Designing a minibinder for a Bacillota HD domain-containing protein

How can a small protein grip a surface that is both oily and charged? The site on this HD domain-containing protein from Bacillota is mostly helical and mixes aliphatic and aromatic side chains with acidic ones. A binder must cover the former without stranding the latter away from water or a polar partner.

Target sequence: MPLDIPTFEKNLDHELMEENLLYNWVDSLPEEYAVEMRELYEEMAERKTVESQIYKAIDGLEALIQHNMSDLSTWIPKEFELNLTYADDKVAFSDYLKSLRQAIREDTIQKIDEAK

Starting binder sequence: GRRYYYFADPRRNVVHIFFTDDDVRYVVINFGARLDEDIRIVGPRRMFAVKIRNREVIGVIFLRRDPDRSYTFEEAKELARRLLDEGRDLVPR

Structure prediction before any mutation:
Amino acid sequence: MPLDIPTFEKNLDHELMEENLLYNWVDSLPEEYAVEMRELYEEMAERKTVESQIYKAIDGLEALIQHNMSDLSTWIPKEFELNLTYADDKVAFSDYLKSLRQAIREDTIQKIDEAK
Amino acid sequence: GRRYYYFADPRRNVVHIFFTDDDVRYVVINFGARLDEDIRIVGPRRMFAVKIRNREVIGVIFLRRDPDRSYTFEEAKELARRLLDEGRDLVPR
Repeated sequence: MPLDIPTFEKNLDHELMEENLLYNWVDSLPEEYAVEMRELYEEMAERKTVESQIYKAIDGLEALIQHNMSDLSTWIPKEFELNLTYADDKVAFSDYLKSLRQAIREDTIQKIDEAK
Repeated sequence: GRRYYYFADPRRNVVHIFFTDDDVRYVVINFGARLDEDIRIVGPRRMFAVKIRNREVIGVIFLRRDPDRSYTFEEAKELARRLLDEGRDLVPR
């Protein structure tokens, strides 16, 4: 079950349910596609390749950009702090992505300051 | 030829494409998207694309997409490669 809005809450039970649904869907595909999809999903889950690390980082950055583009009135109180720090660990492996994260943080700060 | 992999991630409502051209790797991520029965990308709101050489990120683009249109994998790949190869670093504000 896809999620349209990123979440910063711990949702371990939700993640286990979603993983079950994903594997069931993969297994329902024709076998040649199912094998390829399972291999790709395991690569992403293991996060051992630079591509999988990039995917996880960009997923986090997209969530932050989406919040920056939304109306500030849609933010819950904890997002004012979380939008400044979230995903820092996900970009740590790449100087390029750390710079992008910083630019996104500066936009977040400017958005909050303009609302004062 | 071109080699690529793709899949839809139903937990994230995204469609991914990974492909290689010479020593450069590309990752294209279509957010808000799913695949239809004709294996077309449907409903994308945003696209990120990343250029990688020697295990390092050397470029990123971010684009708004039209969620009322569908796209083939080739259309998404060609756009991403073109913009990344032009050397643009665009993250809209």

All structures, and the effect of every sequence change, are computed rather than measured. Swaps are always in the binder, and each variant is compared with the baseline, the best design so far. The first baseline is the starting binder, which has no reliable modelled placement on the target.

1. What does Y6F+H16P do? Prediction: The modelled interface improves, and both swaps are kept. The binder now settles on the target, with P16, in its first strand, against target Y55 and loop residue F6 grazing target M37. Both swaps remove polar groups, which may suit this oily surface, but neither is tested alone.

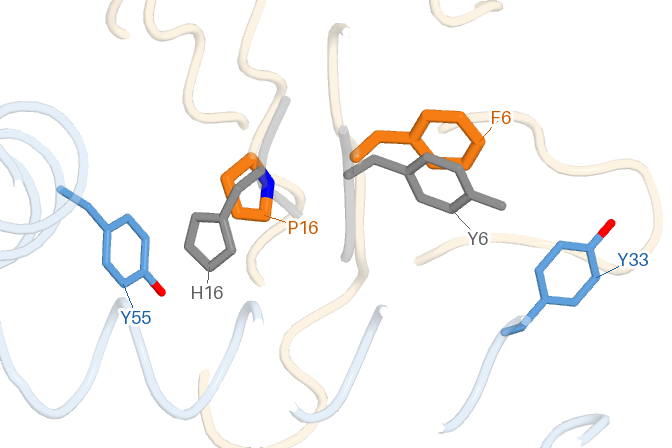
Y6F+H16P near target Y33 and Y55, with old side chains gray, new ones orange and target residues blue. Each close-up shows one of several predicted models, with close polar atoms joined by dashes; a bond that most other predictions lack is treated as absent in the text.

2. How does Y5F+F6L+A8F+I29A fare? Prediction: It is strongly deleterious, and the baseline stands. The binder can no longer be placed reliably. In the baseline, Y5 lies against target L40, A8 meets target W25, and strand residue I29 covers target Y55 and I58. Alanine would cover less of that pair, though any of the swaps may contribute.

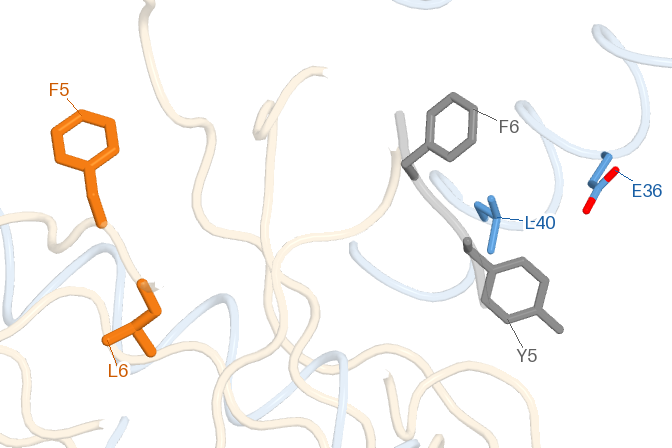
Y5F+F6L beside target E36 and L40, with the variant overlaid on the earlier pose.

3. What about V27S+R46G+G59V+D89A? Prediction: Binding is expected to be severely impaired, so the swaps are dropped. No dependable pose remains. Binder V27 had rested on target E51 and I54, R46 on target Q66, and D89 had hydrogen-bonded to target Y96. Shortening these side chains plausibly removes support at several places at once.

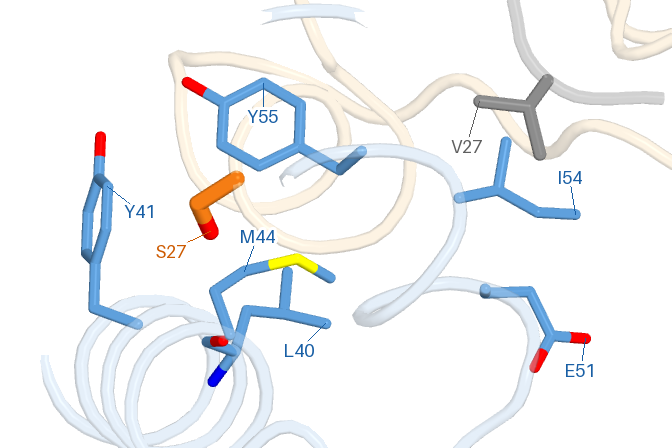
V27S overlaid on the earlier pose, among target residues including E51, I54 and Y55.

4. What follows from A8V+F18Y+I29Q+V91L? Prediction: The modelled interface deteriorates sharply, and nothing is kept. The binder's position becomes uncertain. Its F18 had nestled against target M44 and E51, and its V91 against target L100. Adding a hydroxyl at 18 and an amide at 29 may make those packing positions costlier to bury.

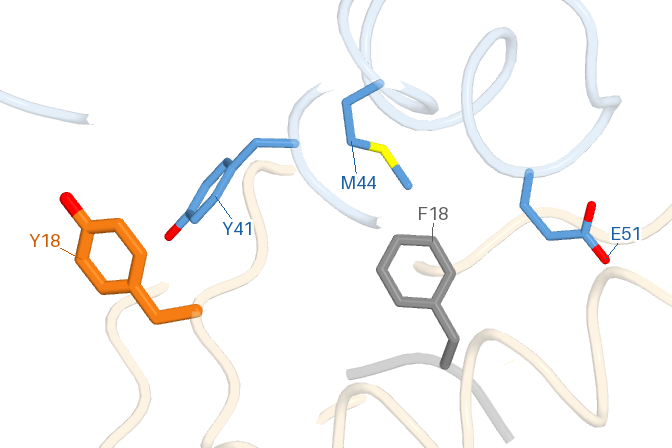
F18Y overlaid on the earlier pose, near target Y41, M44 and E51.

5. How does F18G+F48M+V57F+L90F compare? Prediction: Predicted affinity decreases greatly, leaving the baseline unchanged. Again no trustworthy pose emerges. The variant removes the ring at 18 and the one at 48, which spanned target I58, E62 and I65. It also enlarges binder V57, which sat among target I54, Y96 and L97, so both lost packing and crowding are possible.

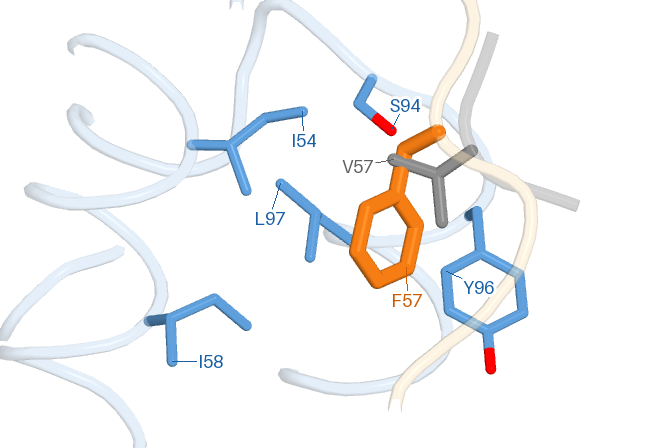
V57F with target I54, I58, S94, Y96 and L97.

6. What is the effect of N13G+R45W? Prediction: The pair is beneficial and joins the baseline. Neither strand position touches the target consistently, before or after. Elsewhere, binder I39, F73 and V91 gain contact with target P30, Y33 and Y96 respectively, while binder R46 loses its packing on target Q66. The effect appears indirect.

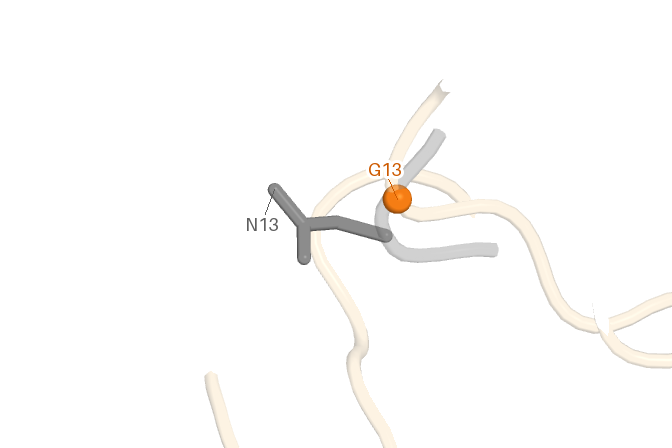
N13G, with no target residue close enough to draw.

7. What happens with A8F+K51R+N54D+A76V? Prediction: Predicted affinity increases, and all four swaps carry forward. Binder F8 retains alanine's contact with target W25 and its backbone hydrogen bond to target Y41, and now also packs against Y41. Binder L90 reaches target L100. Aromatic packing could help, but the other three swaps, which make no lasting target contact, may matter too.

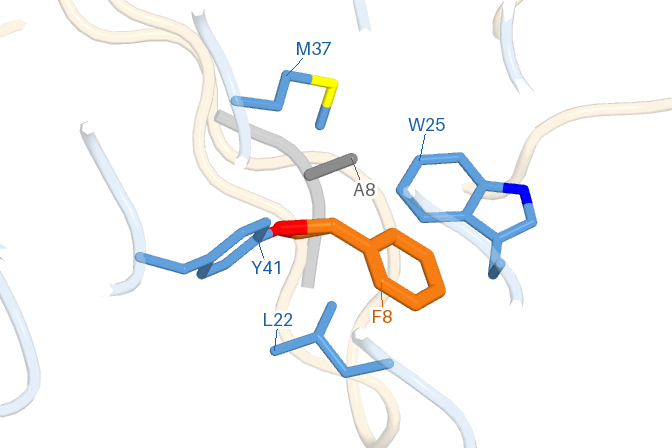
A8F with target L22, W25, M37 and Y41.

8. Where does D9N+F19Y+F31A+R65A lead? Prediction: It is strongly deleterious and is set aside. The binder loses its well-defined placement. Strand residue F31 had stretched across target I58, D59 and E62, which alanine is unlikely to manage. Neutralizing binder D9, which hydrogen-bonded to target Y55, should ease repulsion from target D59, but any such relief fails to offset the losses.

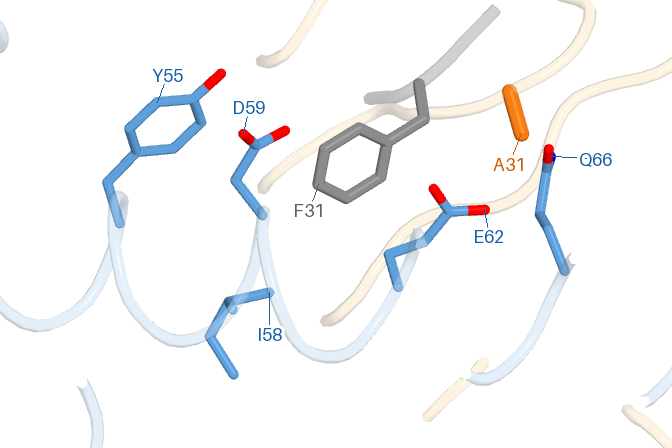
F31A with target Y55, I58, D59, E62 and Q66.

9. And Y5Q+F19Y+R46K+V60M? Prediction: The variant is expected to impair binding severely, and the baseline holds. Its pose cannot be pinned down. Binder R46 had formed a salt bridge with target E62, and binder V60 had fitted against target I58, Y96 and L100. Lysine keeps the charge and methionine the oiliness, so shape may matter, though the other swaps cloud that inference.

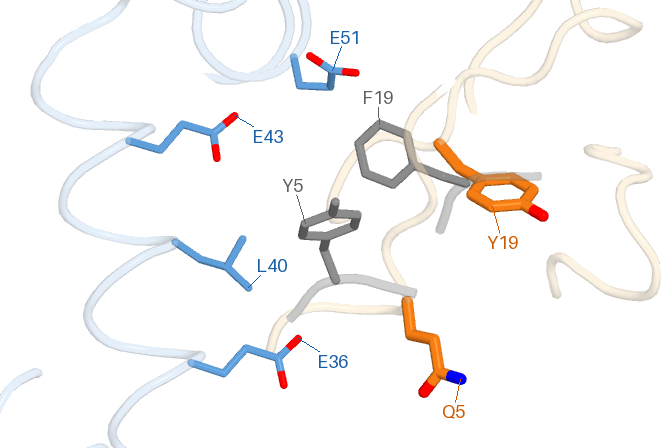
Y5Q+F19Y with target E36, L40, E43 and E51.

10. What comes of F8K+D9N+I29L+D89L? Prediction: The modelled interface deteriorates greatly, and the variant is discarded. The binder shifts, and K8 meets target L21 instead of W25 and Y41. Binder positions 9, 29 and 89 all lose steady contact, including the hydrogen bond to target Y55. Even leucine at 29 does not preserve isoleucine's packing in this combination.

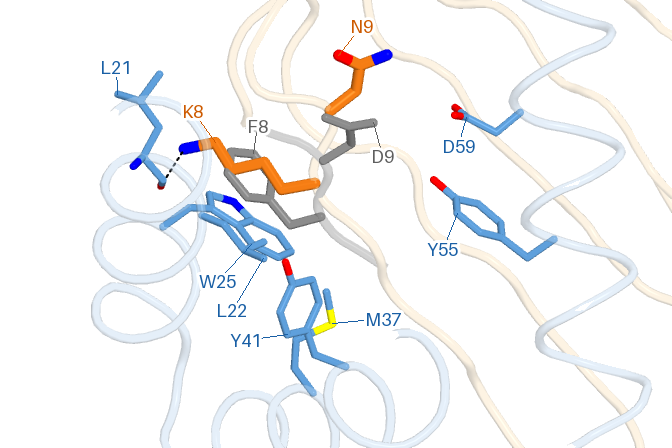
F8K+D9N among target residues including L21, W25, Y41, Y55 and D59.

11. How does F31L+I39G perform? Prediction: Predicted affinity falls steeply, so neither swap stays. Binder L31 touches target Y55 and E62 but gives up the ring's contacts with I58 and D59. Binder position 39 loses its faint contact with target L29. Leucine may cover this patch poorly, and glycine may loosen its own strand.

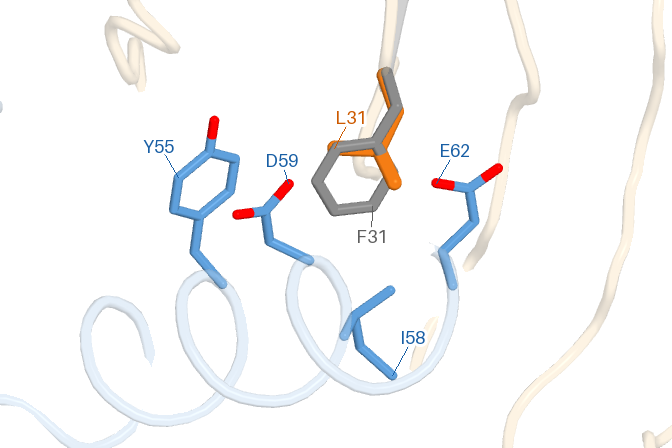
F31L with target Y55, I58, D59 and E62.

12. What does F6Y+R65L bring? Prediction: It is strongly deleterious and goes no further. Binder Y6 keeps contact with target M37 and adds L40, while position 65 stops brushing target M69. Elsewhere, binder V60 and L90 part from target L100, and F73 from target Y33. These distant losses may outweigh the local gain.

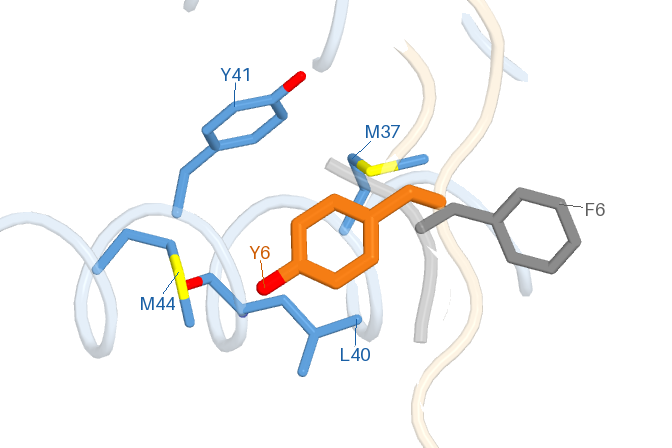
F6Y with target M37, L40, Y41 and M44.

13. What is the outcome of Y5R+F8A+I61V? Prediction: The modelled interface improves, making this the baseline. The pose moves: binder position 5 leaves target L40, A8 only skims target W25, and position 61 still has no steady contact. Binder P10 now meets target W25, and R11 meets target L22. The ring at 8 thus seems dispensable in this arrangement.

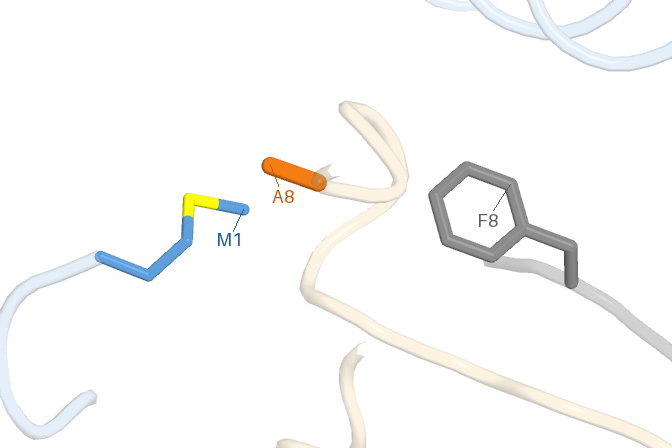
F8A with target M1, the old binder overlaid on the new pose.

14. How about F18Y+I29M? Prediction: The pair is expected to impair binding and is not adopted. Binder Y18 keeps phenylalanine's contacts with target L40, M44 and E51. Binder M29 extends from target Y55 to I58 and D59, while R11 loses target L22. Burying a hydroxyl or restraining a flexible methionine could carry a cost, but the contacts do not settle it.

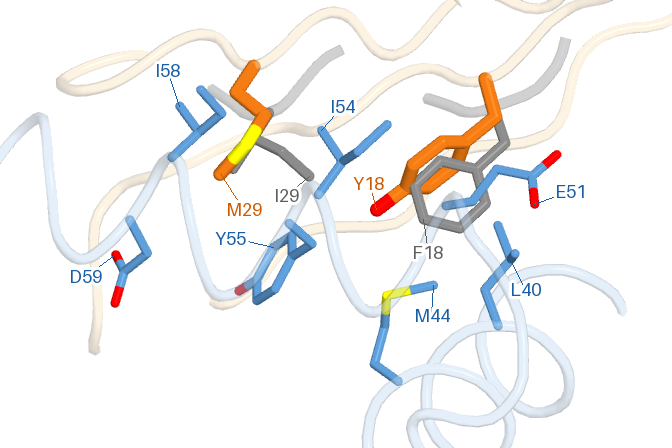
F18Y+I29M among target residues including L40, M44, E51, Y55 and I58.

15. What does G13R do? Prediction: It is beneficial and is retained. Neither glycine nor arginine makes steady target contact here. The binder shifts, bringing its F48 against target L61 and its F62 against target I65, while its R11 leaves target L22. This swap alone earns the credit, though its action seems indirect.

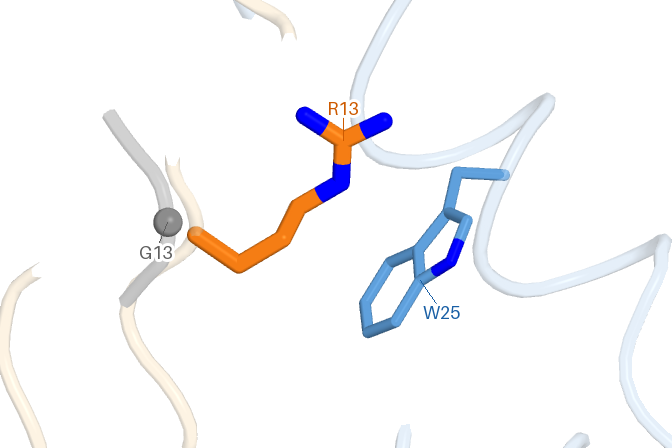
G13R with target W25.

16. What results from F31M+I39L+V91A? Prediction: Predicted affinity decreases sharply, and the baseline remains. The pose changes and all three positions disengage: 31 from target I58, D59 and E62, 39 from target P30 and Y33, and 91 from target I65 and L100. Binder V14 also loses its backbone hydrogen bond to target Y41. Being nonpolar is apparently not enough without the matching shape.

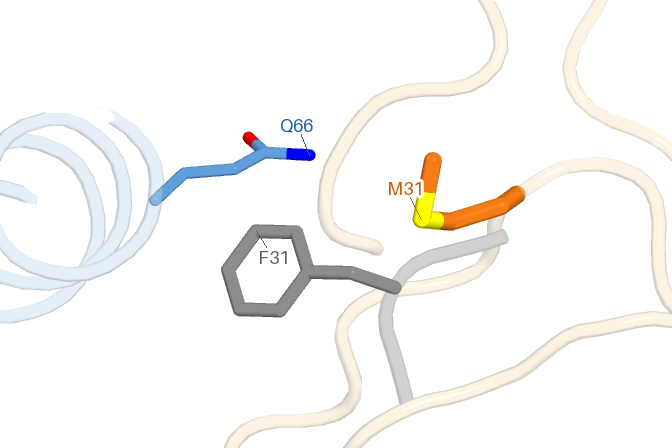
F31M with target Q66, the old binder overlaid on the new pose.

The best design is variant 15, whose confidently modelled interface is far better than the start. It carries Y5R+Y6F+N13R+H16P+R45W+K51R+N54D+I61V+A76V.

Final binder sequence: GRRYRFFADPRRRVVPIFFTDDDVRYVVINFGARLDEDIRIVGPWRMFAVRIRDREVIGVVFLRRDPDRSYTFEEVKELARRLLDEGRDLVPR

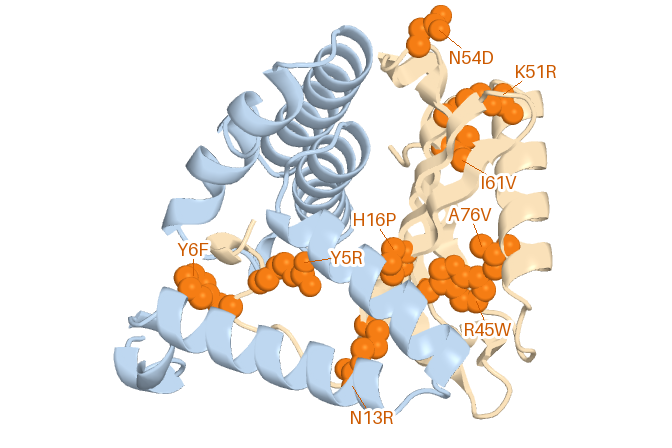
The final complex, with the target pale blue, the binder pale orange and side chains that differ from the start as orange spheres.

What does this target want from a binder? The predictions favor a broad nonpolar face built on strands. Binder P16 and F18 cover the patch around target L40 and M44. Branched V27, I29, V50, I52 and V57 line target I54, Y55 and I58, while the rings of F31 and F48 span I58 and E62. Binder I39 meets target P30 and Y33, and V60 and V91 meet target L100.

Polar contacts complete the modelled interface. Binder R25, R46 and R93 pair with target E51, E62 and D107 respectively, and the backbones of binder V14 and V60 hydrogen-bond to target Y41 and Y96.

The predictions argue against shrinking, reshaping or adding polarity to the packing residues, particularly binder F18, I29 and F31. Every variant altering them fares worse, although always with other swaps present. Positions without direct contact, such as binder 13, remain worth exploring, since a change there can improve the modelled fit elsewhere.